Student: The target is a DUF393 domain-containing protein from an Actinomycetota bacterium: MTPSLQPLVVIYDGDCRFCRAFAQIARRVARPPGIRLLPFDDPRAARILEVVPEEVRHMSVHAADSRGLASATEAFRLILTRLRGGRLLLATGVHRVYPVVARNRSLIGRFVPDLPRPPVA

The starting binder is a nanobody: QVQLQESGGGLVQPGGSLRLSCAASGSISNFDVLGWYRQDPGKGRELVALILSLGSTFYAGSVKGRFTISRDNAKNTVYLEMSSLKPEDTAVYYCNAARASIYDEPEEFWGQGTQVTVSS

A model of the two together, with the target as the first chain:
């Protein structure tokens, strides 16, 4: 059995309607080795984010793997690498819209279903 | 034990530029967070800029657009390019490096600081 890459750990705002919808979509379209979704209030997320200064810790999505930690646009880019079709989306540069989407997430969230948090595996 | 040494500070006129450097005695590729903080006398240190191990950056609102953090893993050095300097940027600037520990509190290291003075 060959060791495989671990899932990308994705840390997101579980109290944000838009963010929960994104997490549910990402879970469904993730390709191996996949993603592991943790809301900010999960103890494992808190441990990973201890090194991030408190004033910025909960301002964006974060992604972590064996190489390290990324936030905001770079985290979104890494998430896309783990989704079916994500590399094609990266080629378009779509990940660069993350700051605009993040700033408007409560407005955008009004137009998405109020989905539950994905299971924490 | 990693040691951090800042350099590049000094006196500069408003509108000027400086490049701060932070040389590490060991590999900086092992840190999750590298950053610059600054401190006025009698106040706490405030965050200026961060760069995360996978390239994400963050800037305080007061410096965004004027300062750029970067890293050179081959030289084990973190940089802060400061432009359009203002008198309110006058402070001691500190380099910081932090790494999560699976078993203990995060490992955190600080430099001794370098003075930046912006004055006519």
């Amino acid at each position: 059995m060959t060791p495989s890459l671990q899932p990308l750990v994705v840390i997101y705002d579980g109290d944000c309607r838009f963010c929960r919808a994104f997490a549910q979509i990402a879970r469904r379209v993730a390709r191996p080795p996949g993603i592991r979704l943790l809301p900010f209030d999960d103890p494992r997320a808190a441990r990973i984010l201890e090194v991030v200064p408190e004033e910025v810790r909960h301002m964006s999505v974060h992604a972590a793997d064996s190489r390290g930690l990324a936030s905001a646009t770079e985290a979104f880019r890494l998430i896309l690498t783990r989704l079916r079709g994500g590399r094609l989306l990266l080629a378009t540069g779509v990940h660069r819209v993350y700051p605009v989407v993040a700033r408007n997430r409560s407005l955008i969230g009004r137009f998405v279903p109020d989905l539950p948090r994905p299971p924490v595996a | 034990q990693v040691q951090l040494q800042e350099s590049g500070g000094g006196l500069v006129q408003p509108g000027g530029s400086l490049r701060l450097s932070c040389a590490a005695s060991g590999s900086i590729s092992n840190f999750d967070v590298l950053g610059w903080y600054r401190q006025d006398p009698g106040k706490g240190r405030e965050l200026v800029a961060l760069i995360l191990s996978l390239g994400s950056t963050f800037y305080a609102g007061s410096v965004k657009g004027r300062f750029t953090i970067s890293r050179d893993n081959a030289k084990n050095t973190v940089y802060l390019e400061m432009s359009s300097l203002k008198p309110e940027d006058t402070a001691v600037y500190y380099c910081n490096a932090a790494r999560a520990s699976i078993y203990d509190e995060p490992e955190e290291f600080w430099g001794q600081g370098t003075q930046v003075t912006v004055s006519s």

How does it sit?

Tutor: Every structure and outcome here is computed, and none has been confirmed by experiment. Numbering is sequential along each chain, with no antibody scheme.

The binder's CDR2 lies along a target strand, where S53 and L54 hydrogen-bond to the backbone of target L69, and S56 to that of target S71. Binder L47, L50 and F58 cover the target loop carrying P53, E55 and V56. Binder V33 and CDR3 meet a target helix bearing R47, E50 and V51.

Student: Is R99V expected to increase the binder's affinity for the target?

Tutor: Yes, an increase is expected, and this design becomes the running best. Arginine and valine at this CDR3 position both only graze target V51, so the contacts don't explain the gain.

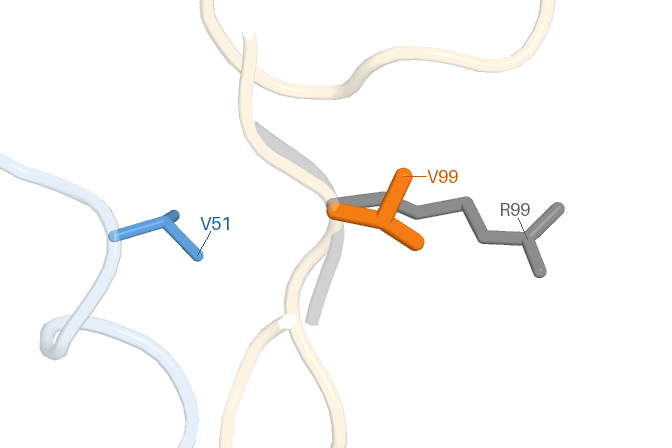
R99V beside target V51, with the old side chain gray, the new one orange and target residues blue. In every panel, a dashed line is a polar contact in that particular model; the text follows the consensus of the predictions, so the two can differ.

Student: Summarise the binding consequence of V33T with P106S.

Tutor: Greatly reduced binding is predicted. Binder V33 rests on target V51 and binder P106 on target E50, whereas the variant has no reliable placement. Making those contacts more polar may be costly, but neither edit can be blamed alone.

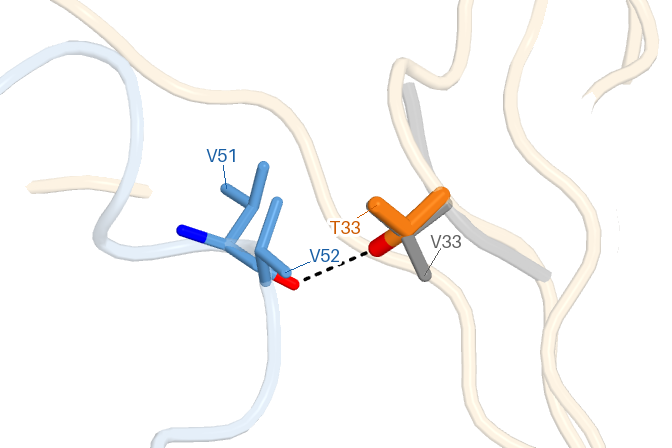
V33T near target V51 and V52.

Student: With S56D, does the binder become less sticky?

Tutor: Yes, far less sticky in the prediction. Binder S56 lies against target A70 and S71, bonding to the latter's backbone. The aspartate design's pose is uncertain, but a carboxylate cannot donate a hydrogen bond as serine can, which may matter here.

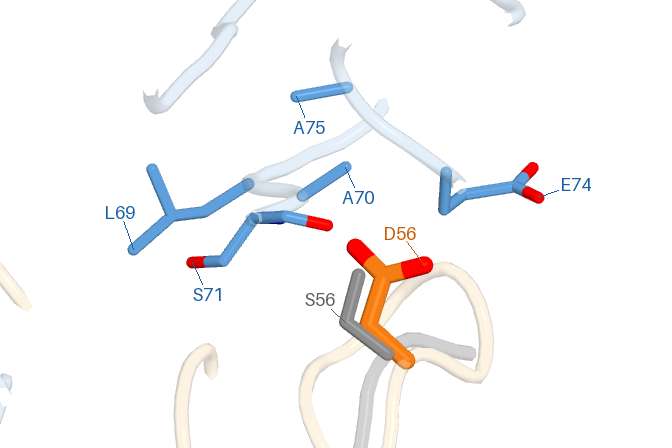
S56D laid onto the earlier design's pose, near target A70, S71 and E74.

Student: Does S53Q gain or lose affinity compared with the running best?

Tutor: It loses predicted affinity. Binder S53 bonds to the backbone of target L69, and with glutamine no dependable pose emerges. The longer side chain may not fit so close to the strand.

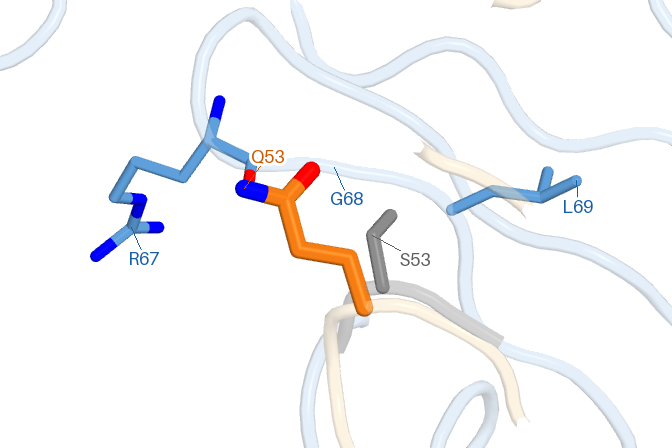
S53Q beside target R67, G68 and L69.

Student: Is L52Y expected to increase affinity?

Tutor: Yes, an increase is expected, and the edit joins R99V in the running best. Leucine at this CDR2 position touches target L69 and A70. Tyrosine keeps both and reaches target V52 and S71, so its ring probably fills more of the space between strand and loop.

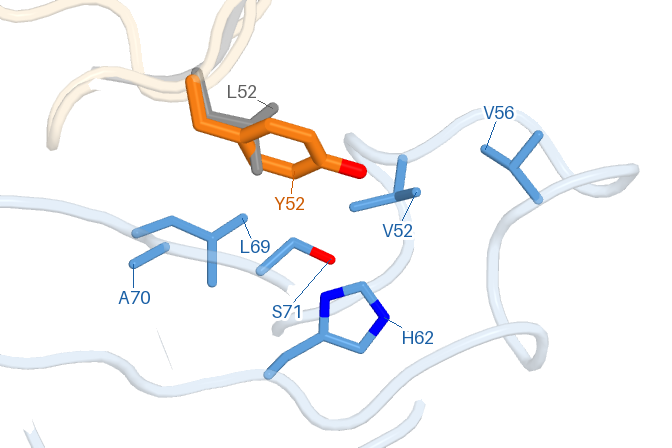
L52Y among target V52, L69, A70 and S71.

Student: What is the binding consequence of L50M?

Tutor: Reduced binding is predicted. Either side chain meets target P53. Elsewhere, binder Y52 gains a hydrogen bond to target H62, but binder L47 leaves target E55 and binder D104 loses its backbone bond to target R47. Methionine may subtly alter how the binder sits.

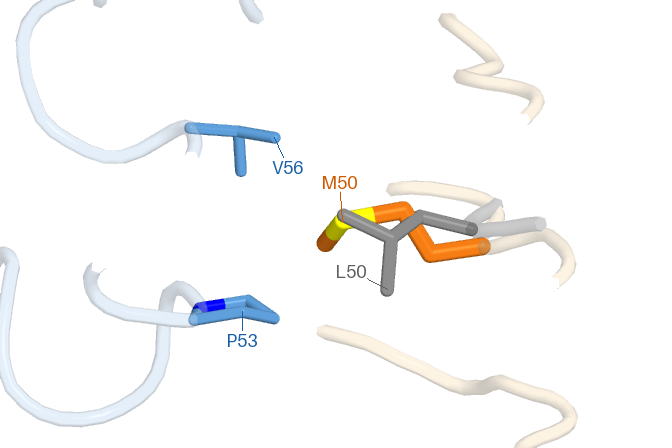
L50M beside target P53 and V56.

Student: With A98G and A100M together, does the binder become less sticky?

Tutor: No, it is predicted to become stickier, and both CDR3 edits are carried forward. Both alanines lean on target V51. Glycine largely gives up that contact, while methionine keeps it and extends to target A64, G68 and L69. That reach from helix to strand plausibly helps, though neither edit is tested alone.

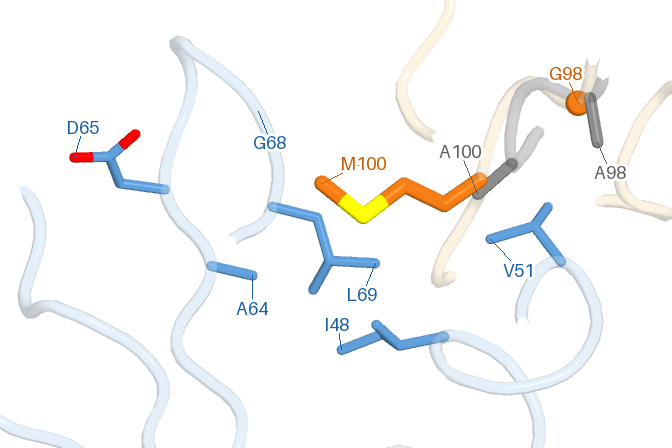
A98G and A100M with target V51, A64, G68 and L69.

Student: Explain whether S101D gains or loses affinity.

Tutor: It loses a great deal of predicted affinity. Serine brushes target R47 and I48, aspartate only R47, and binder L47 loses touch with target V56. These small shifts hardly explain such a drop, but an acid near an arginine is evidently no guarantee of a gain.

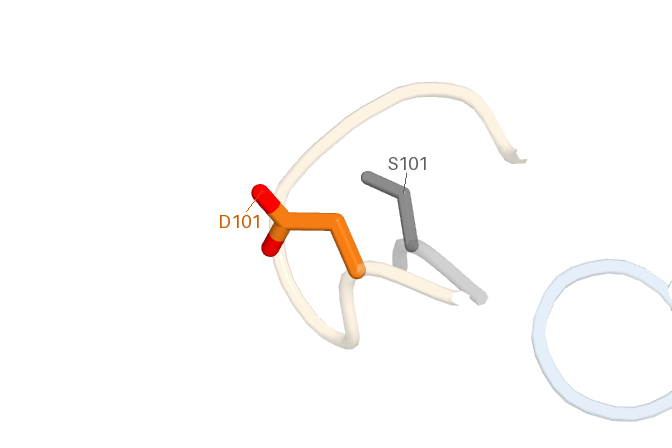
S101D, with no target residue close enough to be drawn.

Student: Is the reversal Y52L expected to increase affinity?

Tutor: No; a large decrease is expected. Leucine retains target L69 and A70 but gives up V52 and S71. This supports the idea that tyrosine's reach matters, even with the altered CDR3.

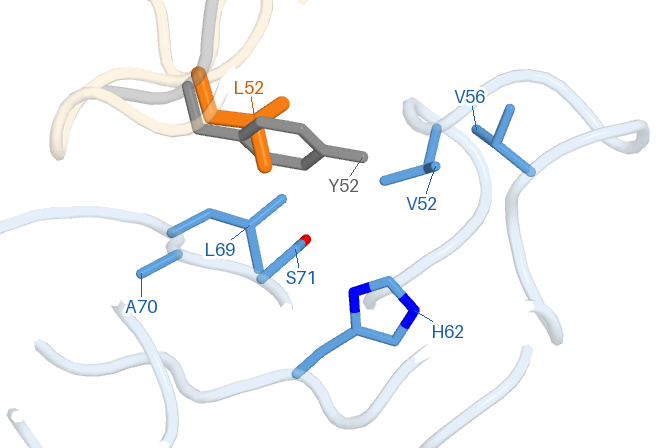
Y52L among target V52, L69, A70 and S71.

Student: Summarise what Y52S with F58L does to binding.

Tutor: Much weaker binding is predicted. Binder Y52 spans strand and loop, and binder F58 covers target V56. Without those rings, the binder cannot be placed with confidence. Lost packing is a likely cause, though this design cannot apportion it.

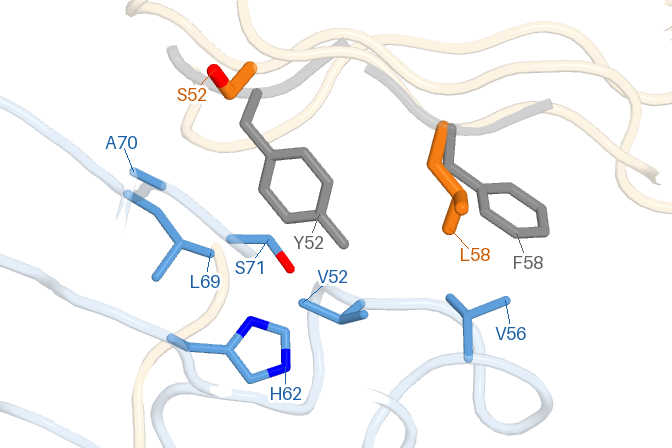
Y52S and F58L laid onto the earlier design's pose, near target V52, V56, L69 and S71.

Student: Does G98F make the binder less sticky?

Tutor: Yes, much less sticky, as modelled. Phenylalanine presses on target V51, which glycine scarcely reaches. However, binder M100 loses target A64 and G68, and binder Y52 loses target A70. Bulk here seems to buy a local contact by easing other residues off the strand.

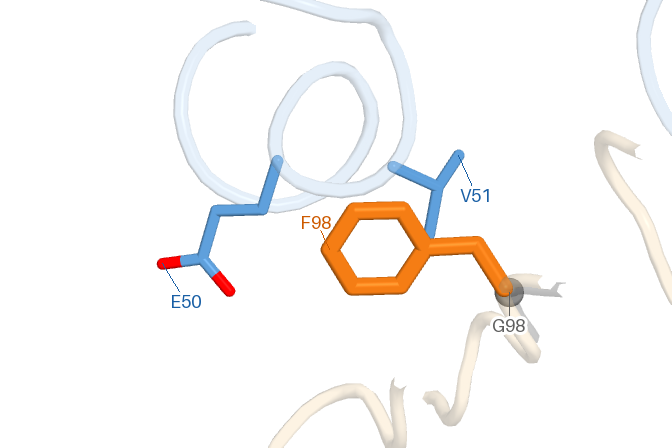
G98F beside target E50 and V51.

Student: Does D104S gain or lose affinity against the running best?

Tutor: Neither; predicted affinity is about the same, and the running best keeps D104. Both side chains only skim target R47, which suggests the charge contributes little. Binder Y52 loses target A70 here too, at no evident cost.

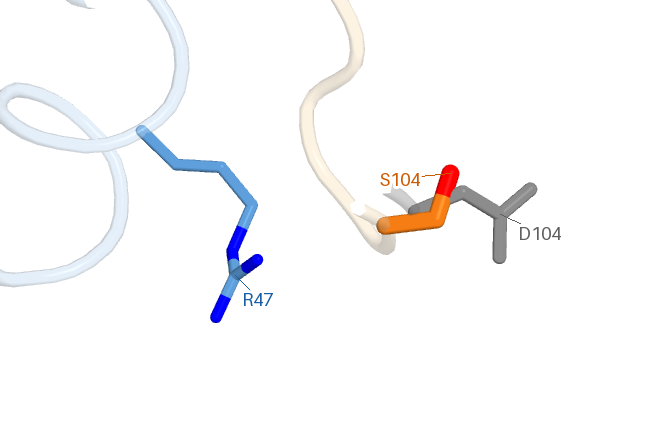
D104S near target R47.

Student: Is L54Y with S101I expected to increase affinity?

Tutor: No; a decrease is expected. Tyrosine preserves leucine's packing along target R67 to A70 and its backbone bond, adding a hydrogen bond to target D65 and contact with target L78. Isoleucine loses serine's faint touch on the target helix. The richer contacts don't explain the decline, and either edit could be responsible.

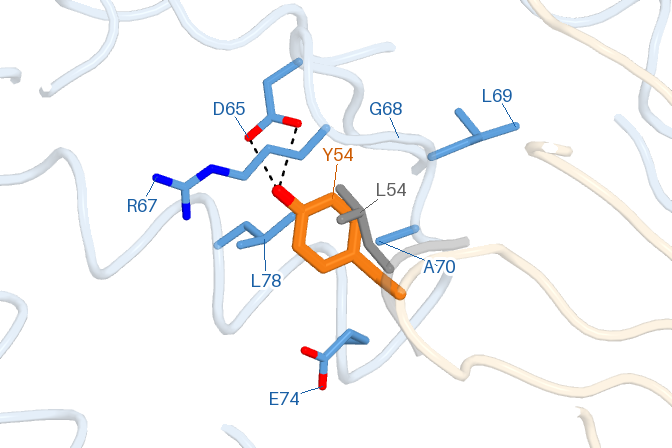
L54Y among target D65, R67, L69 and L78.

Student: Summarise the binding consequence of L50F with G98L.

Tutor: Sharply reduced binding is predicted. Binder L50 sits on target P53 and binder G98 lies just by target V51, but the variant yields no trustworthy pose. Crowding would be consistent with L50M and G98F, although the edits' effects can't be separated.

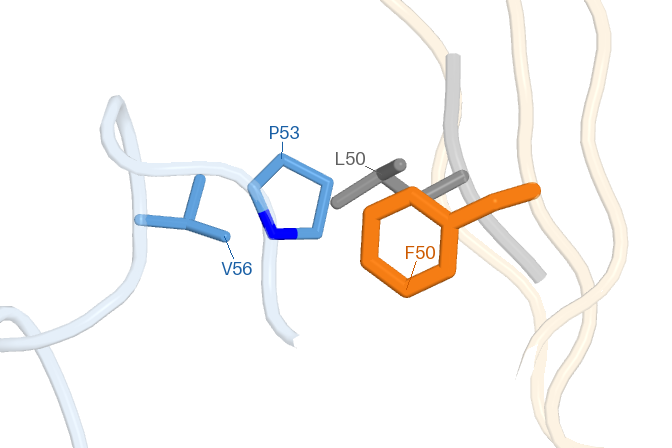
L50F beside target P53 and V56.

Student: With Y52S alone, does the binder become less sticky?

Tutor: Yes, far less sticky by prediction. Tyrosine's contacts with target V52, L69, A70 and S71 give way to an uncertain pose, even with binder F58 intact. Serine is presumably too small to fill this space.

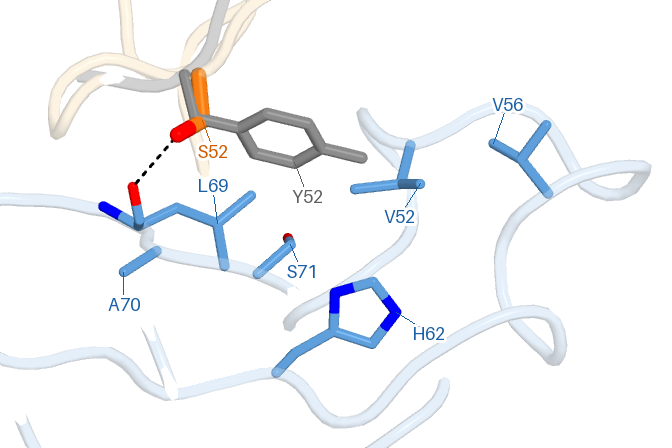
Y52S near target V52, L69, A70 and S71.

Student: Explain whether E105P gains or loses affinity.

Tutor: It gains predicted affinity and becomes the running best. Binder E105 sits near target E50, another negative charge, whereas proline rests against target R47. Binder M100 also picks up target I48, and binder I102 meets target R44. Relief of repulsion, new packing and a stiffer CDR3 could each contribute.

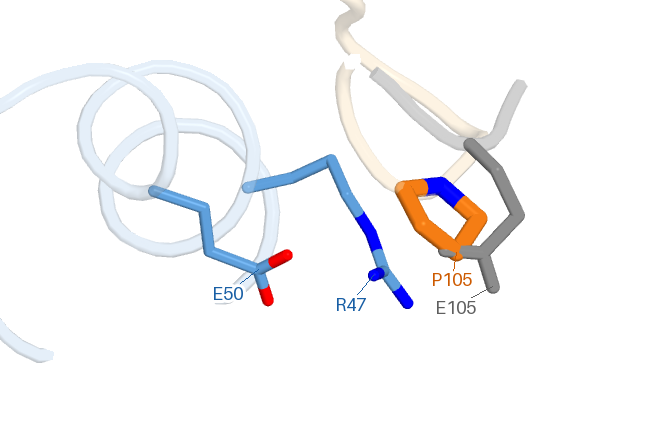
E105P beside target R47 and E50.

Student: Which design is best overall?

Tutor: The one carrying L52Y, A98G, R99V, A100M and E105P: QVQLQESGGGLVQPGGSLRLSCAASGSISNFDVLGWYRQDPGKGRELVALIYSLGSTFYAGSVKGRFTISRDNAKNTVYLEMSSLKPEDTAVYYCNAGVMSIYDPPEEFWGQGTQVTVSS

It is predicted to bind far better than the start, with a confidently modelled interface.

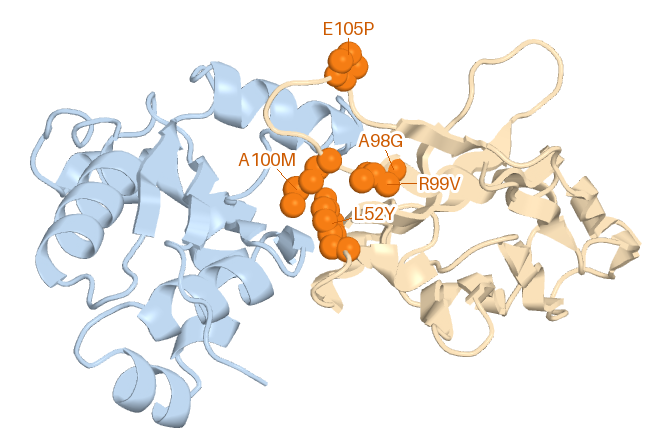
The whole final complex, target pale blue and binder pale orange, with side chains that differ from the start as orange spheres.

Student: What does this target want from a binder?

Tutor: Along the target strand, the predictions favor small hydrogen-bonding serines at binder positions 53 and 56, the backbone pairing of binder L54, and tyrosine at 52 over leucine or serine. Over the target loop, they favor keeping the binder's hydrophobic L47, L50 and F58, although only L50 is varied alone.

At the target helix, they favor a largely nonpolar binder face: V33, I102 and P106 retained, proline rather than glutamate at 105, and a long methionine at 100 paired with glycine at 98. Valine is preferred to arginine at 99, for unclear reasons.

They argue against aspartate at binder positions 56 and 101, glutamine at 53, methionine at 50 and bulk at 98. Added contacts do not always help, so each edit is best judged by what happens across the whole interface.